User: I want to understand how a nanobody, a single-domain antibody fragment, grips a WYL domain-containing protein from Bacteroidota. Both sequences are numbered straight along the chain.
Target: MIALLTDAIQSQLLIEFEYDGGLRVVEPHCHGTSSKGNHVLRAYQVDGYSSTGKMGWKLYDVSKITSITVQEEKFLTLRPDYSRGDKGMVSIYHEL
Starting nanobody: EVQLVESGGGLVQAGGSLRLSCVASGITISNRRMAWYRQPPGNERDWVATIRGDKTYYADSVKGRFTVSRDNAKNTLYLQMNSLEPEDTATYYCWDLSNRIWGQGTLVTVSS

Folding the sequences together gives this model.
């Protein structure tokens, strides 16, 4: 999982996965460890299930991600409101 | 070039039904991830439903009332909308993320 997410972030590729029984398609920006010790992924959701119907920034618990596939589609630019050093993480494996 | 053209919108009374169509050209929609979104007046677009292969996914607000399907022979995506409510009033768009293409939209107005 760590190598897969690092590669997707570094290559700026979309990823698709199941999360809480819903399909998600996201732009992965950063992953690391939360203060609770969980592996977490900061990503901008661009398609799929949302409880509010809204796309946007999410913080995913990687342990809840299933059926993950790296897509051929790239995201060309970072989201303008993205900041390095994600405050939800005490250590970072990889970030844009 | 890829084009998506929605149709089937209109004015309907609450409790009624409509079937929306999205005719695709420039792509083959079979097995492709296709989605419906809607934009209520004065609001952002909200995700409604997705079809990917044989699987379908629905927003909580439409689950049990809406059905997404496709007809591969007609290269057409459908949204069957039943038990319509005034909150379903919106412009409905089909979406192909792979090509980042929206249709022009079709307006659905649900009167109480």
């Amino acid at each position: 999982m760590i190598a897969l997410l690092t590669d997707a972030i570094q290559s700026q590729l979309l990823i698709e996965f199941e999360y809480d029984g819903g399909l998600r398609v996201v732009e992965p920006h950063c992953h690391g460890t939360s203060s609770k010790g969980n592996h977490v992924l900061r990503a901008y959701q661009v398609d799929g299930y949302s409880s509010t119907g809204k796309m946007g920034w999410k913080l995913y618990d990687v342990s809840k991600i299933t059926s993950i596939t790296v897509q051929e589609e790239k995201f060309l630019t970072l989201r303008p409101d993205y900041s390095r050093g994600d405050k939800g993480m005490v250590s970072i494996y990889h970030e844009l | 070039e890829v084009q998506l053209v929605e149709s089937g919108g209109g004015l309907v009374q609450a409790g009624g039904s409509l079937r929306l169509s999205c005719v695709a050209s420039g792509i083959t929609i079979s097995n492709r991830r296709m989605a419906w979104y809607r934009q209520p007046p004065g609001n952002e677009r909200d995700w409604v439903a997705t079809i990917r292969g044989d699987k379908t996914y629905y927003a909580d607000s439409v689950k049990g009332r809406f059905t997404v399907s496709r007809d591969n022979a007609k290269n057409t995506l459908y949204l069957q909308m039943n038990s319509l409510e005034p909150e379903d009033t919106a412009t409905y768009y089909c979406w192909d993320l792979s090509n980042r293409i929206w249709g022009q939209g079709t307006l659905v107005t649900v009167s109480s």
Which surface of the target does the binder cover?

Reply: It covers a face built from strands and neighbouring loops. Greasy target residues L14, L23, V25 and V46 lie among acidic ones: E16, E18, E27, D47 and E73. In the starting model, binder R33 (CDR1) forms a salt bridge with target E16, Y57 (CDR2) sits against E18 and L23, and L97 (CDR3) covers V25 and V46. Every verdict on binding here is computed from modelled complexes, and nothing has been measured.

User: Take D54→S/Y57→H first, both in CDR2. Where does this design stand relative to the template in predicted binding?

Reply: D54 has no steady contact with the target. Y57 hydrogen-bonds to target E18 and rests on E18 and L23. The design is predicted to come out ahead of the template, so both edits are carried forward. H57 keeps its place against L23 and now hydrogen-bonds to E16, while S54 still touches nothing steadily. A plausible inference is that removing D54's negative charge eases repulsion from this acidic surface, but the two edits came together and can't be credited separately.

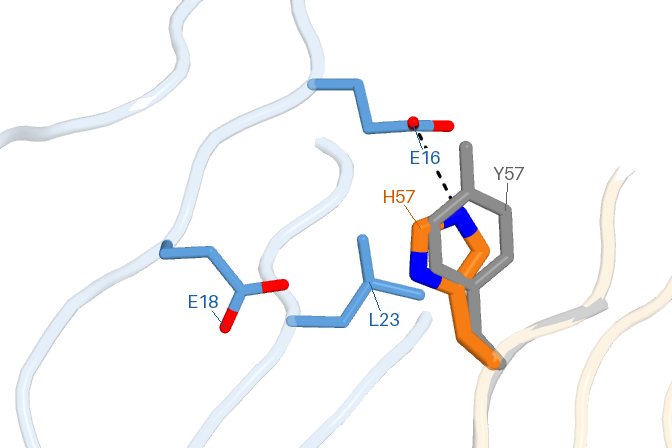
Y57→H near target residues E16, E18 and L23, with the old side chain gray, the new one orange and the target's residues blue; the old binder is laid onto the new pose. In every panel, a dashed line is a polar contact in that particular model; some don't hold up in repeat predictions, and the text doesn't count them.

User: Next is R33→N in CDR1. A colleague thinks it binds more poorly than the template. Is that the prediction?

Reply: R33 is busy in the template: it forms salt bridges with target E16 and E73, lies against V25 and hydrogen-bonds to Q71. Yes, your colleague's view matches the prediction, and by a wide margin. The template stays. The model can't place N33 with confidence, so it shows no new contacts to compare. The likely cost is charge: asparagine is neutral and can't form a salt bridge with either glutamate.

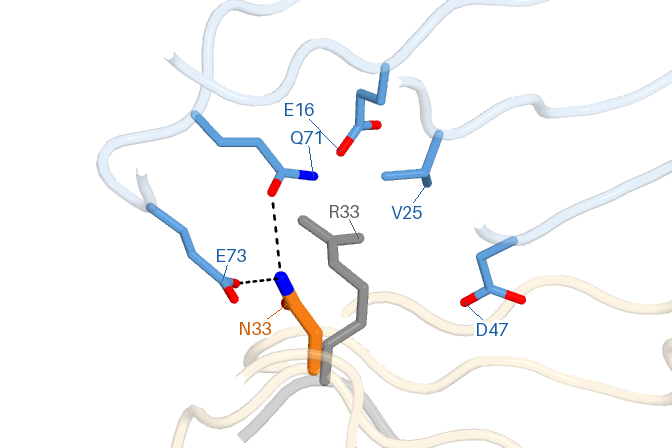
R33→N near target residues E16, V25, D47, Q71 and E73.

User: What if the charge at 33 is kept but R52 in CDR2 changes: R33→K/R52→N? Is this design predicted to be a better binder than the template?

Reply: R33 has the contacts just described, and R52 forms its own salt bridge with target E73. No, it's predicted to be a much poorer binder, and the template is unchanged. Neither new side chain is placed reliably. N52 gives up a positive charge beside an acidic patch, which may matter, but K33 changed at the same time, so the blame can't be assigned.

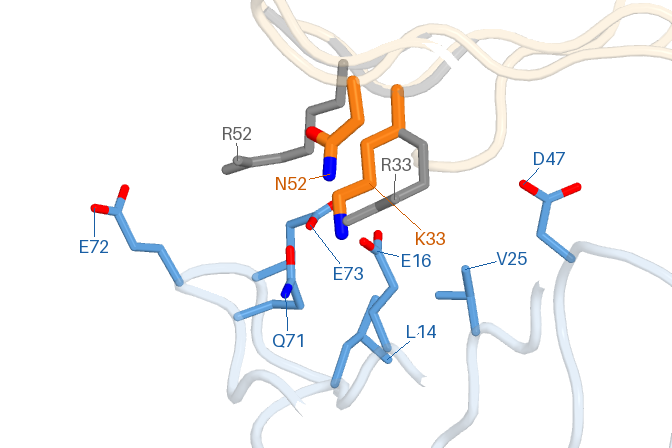
R33→K and R52→N, laid onto the template's pose, near target residues including L14, E16, V25, Q71 and E73.

User: Now S98→A in CDR3. Is it a weaker or stronger partner for the target?

Reply: S98 has no steady contact in the template, although in the starting model it hydrogen-bonded to target E73. The design is predicted to be stronger, and A98 joins the template. A98 makes no steady contact either, so the contacts don't explain the gain. One modest inference is that a polar group without a steady partner is no loss when removed.

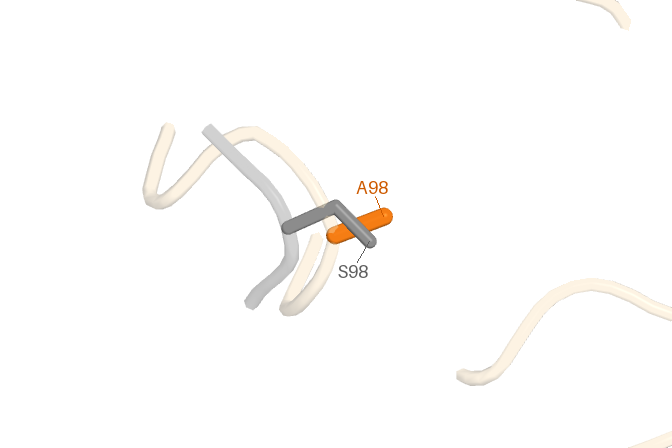
S98→A in CDR3, where no target residue is close enough to be drawn.

User: Rank T28→I/R33→N, both in CDR1, against the template. Which is predicted to bind more strongly?

Reply: T28 touches nothing steadily, while R33 still holds target E16 and E73 by salt bridges, V25 by contact and Q71 by a hydrogen bond. The template is predicted to bind far more strongly, so it stays. Neither I28 nor N33 has a dependable position in the model. The result agrees with R33→N alone: losing the positive charge between two glutamates is the likelier problem, though I28 could contribute.

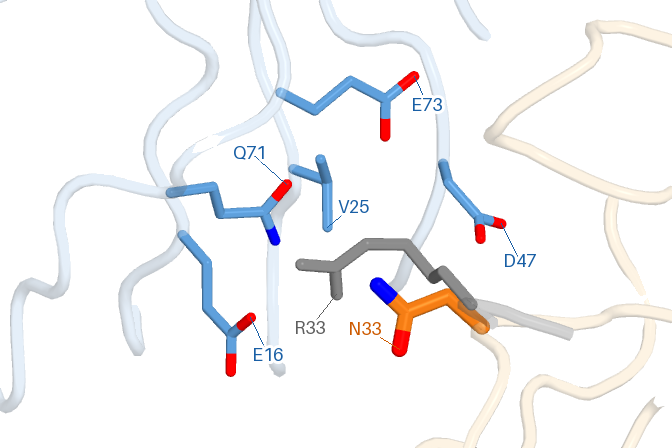
R33→N, from the design that also carries T28→I, near target residues E16, V25, D47, Q71 and E73.

User: H57→Y/A98→N/R100→K restores the original tyrosine in CDR2 and changes two CDR3 positions. Where does it stand in predicted binding?

Reply: H57 hydrogen-bonds to target E18 and rests on L23. A98 is idle. R100 forms a salt bridge with E27, though target R79, of like charge, is close by. The design is predicted to fall far behind the template, which is kept. None of the three new side chains can be located with confidence. K100 keeps the positive charge, so loss of charge can't be the explanation there, and the three edits can't be separated.

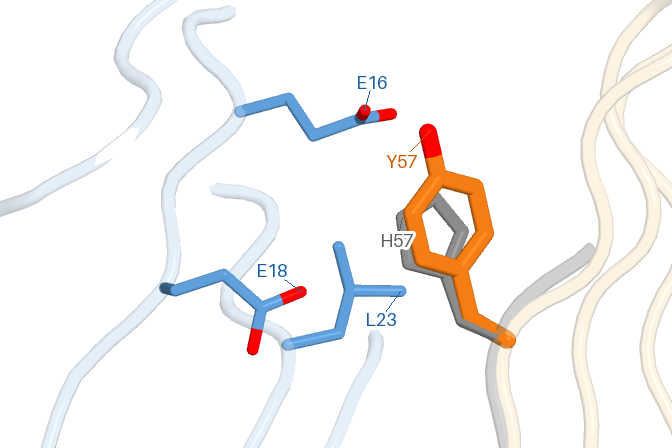
H57→Y, laid onto the template's pose, near target residues E16, E18 and L23.

User: R32→K/R33→N/H57→W brings N33 back in new company. My colleague expects poorer binding than the template. Is that the prediction?

Reply: R32 has no steady contact. R33 has its salt bridges to target E16 and E73, plus V25 and Q71, and H57 has E18 and L23. No, this design is predicted to bind more strongly, and all three edits enter the template. N33 keeps only the hydrogen bond to Q71. W57 lies against E16 and L23 and hydrogen-bonds to E18, while K32 remains idle. The broad aromatic surface of tryptophan may make up for the lost salt bridges, but that is an inference from a joint change.

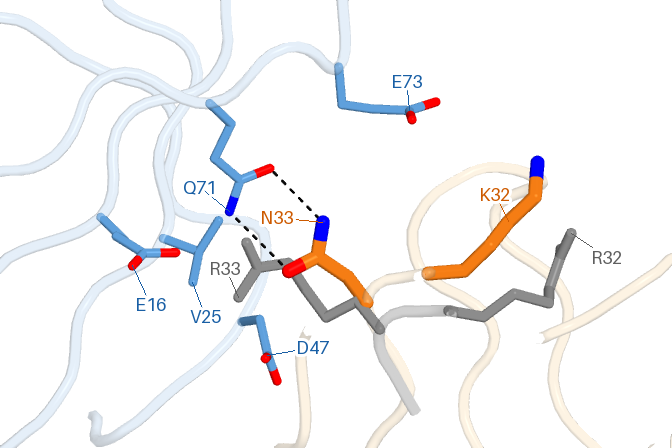
R32→K and R33→N near target residues E16, V25, D47, Q71 and E73.

User: T28→I/N31→G/M34→L changes three CDR1 positions. Is it predicted to be a better binder than the template?

Reply: None of T28, N31 and M34 has a steady contact with the target. No, the two are predicted to be on par, so the template stays as it is. The replacements are equally idle, which fits a neutral result: these side chains don't meet the target directly.

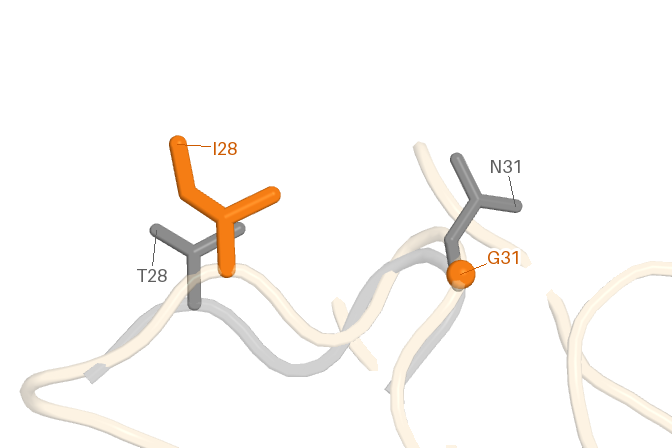
T28→I and N31→G in CDR1, where no target residue is close enough to be drawn.

User: And T28→I/S54→D, which returns the original aspartate to CDR2? Is it a weaker or stronger partner?

Reply: Both T28 and S54 are without steady contacts. Apparently neither: predicted binding is about the same, and the template is retained. I28 and D54 touch nothing steadily either. So D54 appears tolerable in this context, which weakens the earlier idea that its charge was a serious burden.

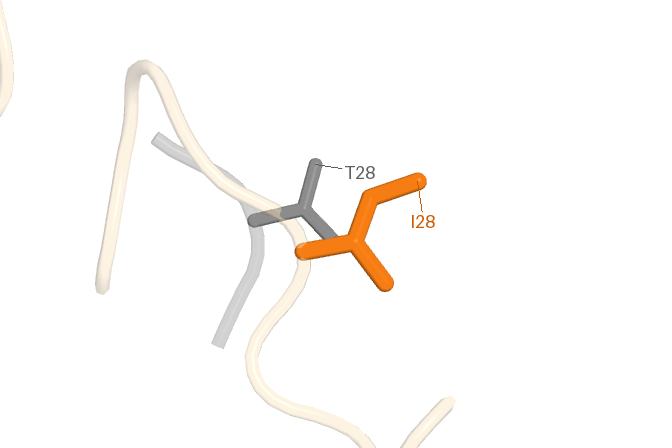
T28→I in CDR1, where no target residue is close enough to be drawn.

User: Rank R52→F, a single CDR2 edit, against the template. Which is predicted to bind more strongly?

Reply: R52 now forms a salt bridge with target E16 and lies along Q71. The template is predicted to bind far more strongly and is kept. F52 has no trustworthy placement in the model. Phenylalanine has bulk but no charge, so it can't replace the salt bridge to E16. That is the likely reason, and here no second edit confuses it.

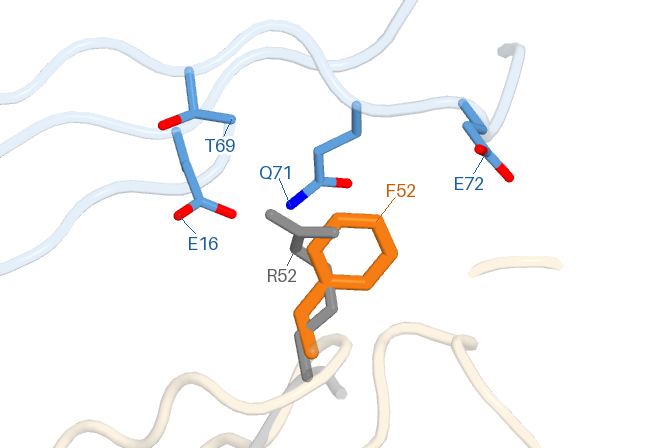
R52→F near target residues E16, T69, Q71 and E72.

User: T28→I/M34→L repeats two of the earlier CDR1 edits, this time leaving N31 alone. Where does it stand?

Reply: As before, neither T28 nor M34 has a steady contact with the target. The design is predicted to be far behind the template, which doesn't change. I28 and L34 make no steady contacts either, so the contacts offer no explanation. The same pair was neutral alongside N31→G, so the effect seems to depend on context, perhaps within the loop itself.

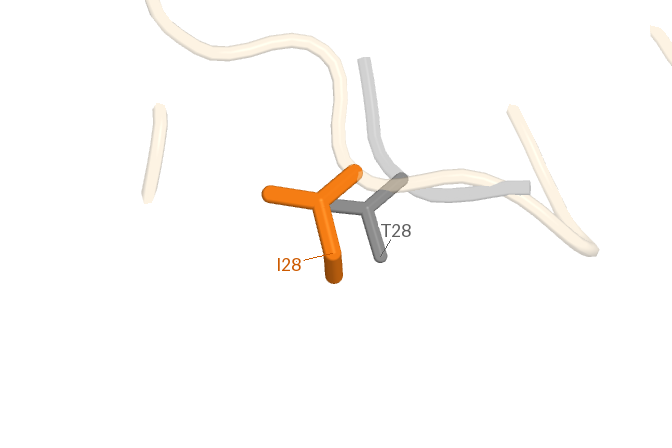
T28→I in CDR1, where no target residue is close enough to be drawn.

User: R52→H/K55→A/R100→S alters two CDR2 positions and one in CDR3. My colleague predicts poorer binding than the template. Do the predictions agree?

Reply: All three old residues form salt bridges: R52 and K55 with target E16, and R100 with E27. R52 also lies along Q71, and R100 has R79 nearby. Yes, they agree, and the predicted drop is large; the template stands. The model settles on no reliable position for H52, A55 or S100. Less positive charge facing two glutamates is a reasonable explanation, but the share of each edit is unknown.

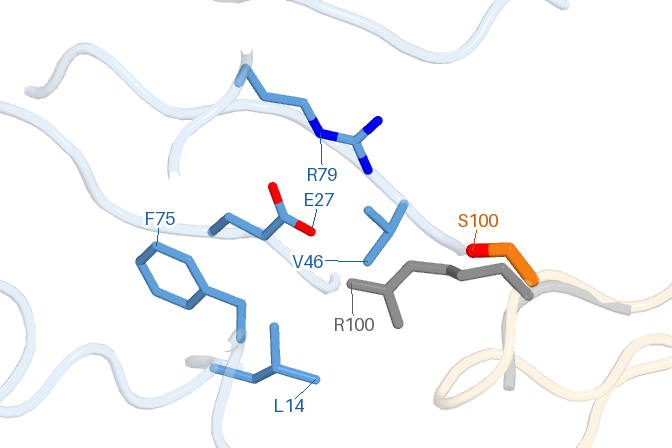
R100→S, laid onto the template's pose, near target residues L14, E27, V46, F75 and R79.

User: L97→Y is a single edit in CDR3. Is it predicted to be a better binder than the template?

Reply: L97 nestles against target L14, V25 and V46, a wholly greasy trio. No, it's predicted to be a much poorer binder, so L97 stays. Y97 isn't confidently placed. Tyrosine is larger and carries a polar hydroxyl, so it probably suits the space filled by leucine less well.

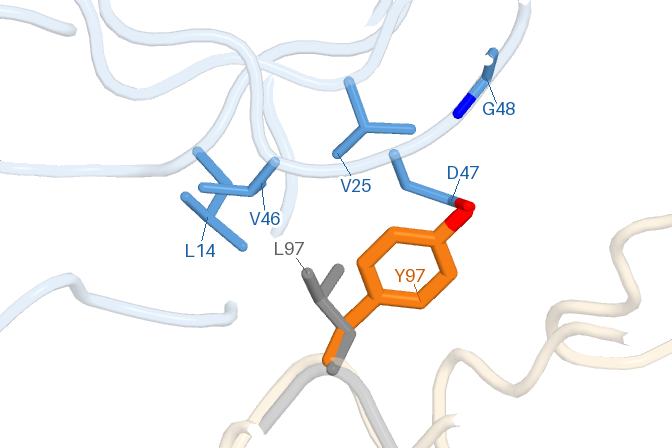
L97→Y, laid onto the template's pose, near target residues L14, V25, V46, D47 and G48.

User: A35→T/R52→K/R100→P touches all three CDRs. Is it a weaker or stronger partner?

Reply: A35, in CDR1, only grazes target D47. R52 has its salt bridge to E16 and its contact with Q71, and R100 has its salt bridge to E27. The design is predicted to be much weaker, and the template remains. Yet T35 gains a hydrogen bond to D47, and K52 keeps the salt bridge to E16 while also touching L23. P100 has no steady contact, and the whole pose shifts. Losing the charge opposite E27 may contribute, but the edits can't be untangled.

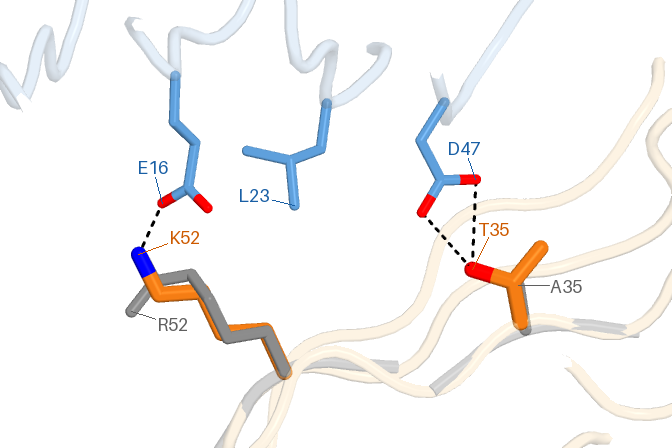
A35→T and R52→K near target residues E16, L23 and D47, with the old binder laid onto the new pose.

User: Rank N33→L/R52→T/L97→G against the template. Which is predicted to bind more strongly?

Reply: N33 hydrogen-bonds to target Q71, R52 pairs with E16 and touches Q71, and L97 covers L14, V25 and V46. The template is predicted to bind far more strongly, and it is kept. No new side chain has a dependable position. Glycine has no side chain with which to cover the greasy patch, and threonine has no charge for E16; either could hurt, and the bundle doesn't say which does.

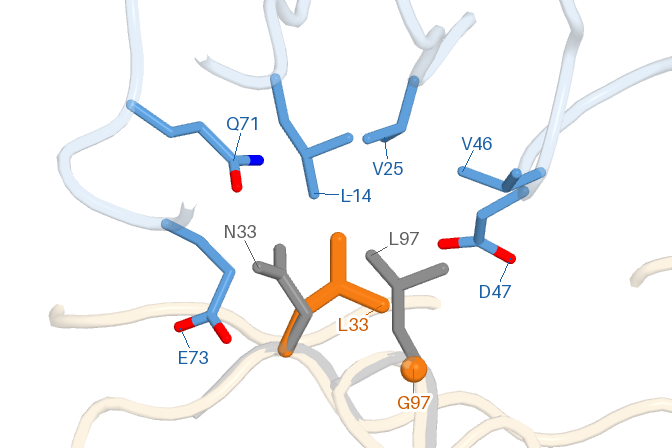
N33→L and L97→G, laid onto the template's pose, near target residues including L14, V25, V46, Q71 and E73.

User: A35→K/W95→V pairs a CDR1 edit with one in CDR3. Where does it stand in predicted binding?

Reply: A35 makes only slight contact with target D47, while the W95 side chain hydrogen-bonds to the backbone of V46. The design is predicted to be far behind the template, which carries on. Neither replacement is placed with confidence. Valine's side chain can't form a hydrogen bond, so that link would be lost, but K35 may matter just as much.

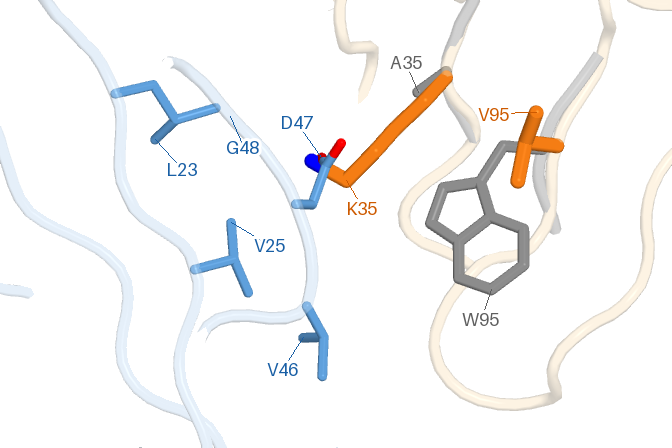
A35→K and W95→V, laid onto the template's pose, near target residues L23, V25, V46, D47 and G48.

User: A35→V/T50→H changes CDR1 and CDR2. My colleague again expects poorer binding than the template. Is that the prediction?

Reply: A35 is at the edge of target D47, and T50 touches L23 and hydrogen-bonds to D47. Yes, much poorer binding is predicted, so neither edit is adopted. The model gives V35 and H50 no reliable position. Both are bulkier than the residues they replace, so crowding is possible, though unproven.

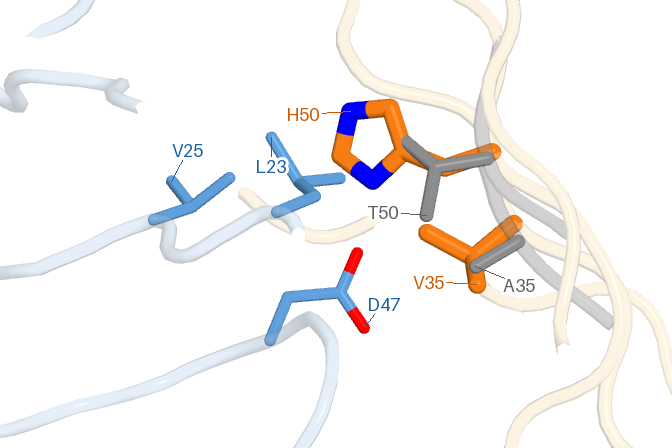
A35→V and T50→H near target residues L23, V25 and D47.

User: Which design is best overall, and what does this target want from a binder?

Reply: The best is the template as it stood after R32→K/R33→N/H57→W. Relative to the start it carries R32→K, R33→N, D54→S, Y57→W and S98→A, and it is predicted to bind far better, with moderate confidence in the modelled interface.
Best design: EVQLVESGGGLVQAGGSLRLSCVASGITISNKNMAWYRQPPGNERDWVATIRGSKTWYADSVKGRFTVSRDNAKNTLYLQMNSLEPEDTATYYCWDLANRIWGQGTLVTVSS

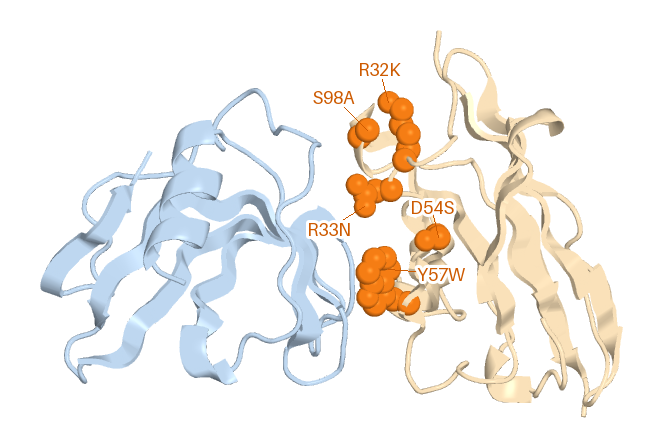
The whole complex, target pale blue and binder pale orange, with the side chains that differ from the start as orange spheres.

User: What should I take from that for each position?

Reply: The clearest lessons come from single edits. At 97 the predictions favor leucine, a compact greasy side chain against target L14, V25 and V46; tyrosine alone is costly. At 52 they favor arginine, whose positive charge faces E16; phenylalanine alone is costly. Lysine there kept the salt bridge but came in a losing bundle, so it remains unsettled.

Position 33 depends on its surroundings. Replacing arginine with asparagine alone is predicted to hurt badly, yet asparagine works alongside K32 and W57. At 57, a broad aromatic side chain that can also hydrogen-bond looks favorable, with tryptophan in the best design, though never tested alone.

Other advice is more tentative. Positive charges at 55 and 100 suit E16 and E27, T50 and W95 supply hydrogen bonds, and small A35 is best left alone, since every design that changed it fell far behind. Those changes all came in bundles. Alanine at 98 is favored without a contact to explain it. Finally, a residue that doesn't touch the target isn't automatically free to change: T28→I/M34→L is predicted to do great harm. The predictions favor keeping the greasy center and the positive charges around it, and avoiding swaps that remove either.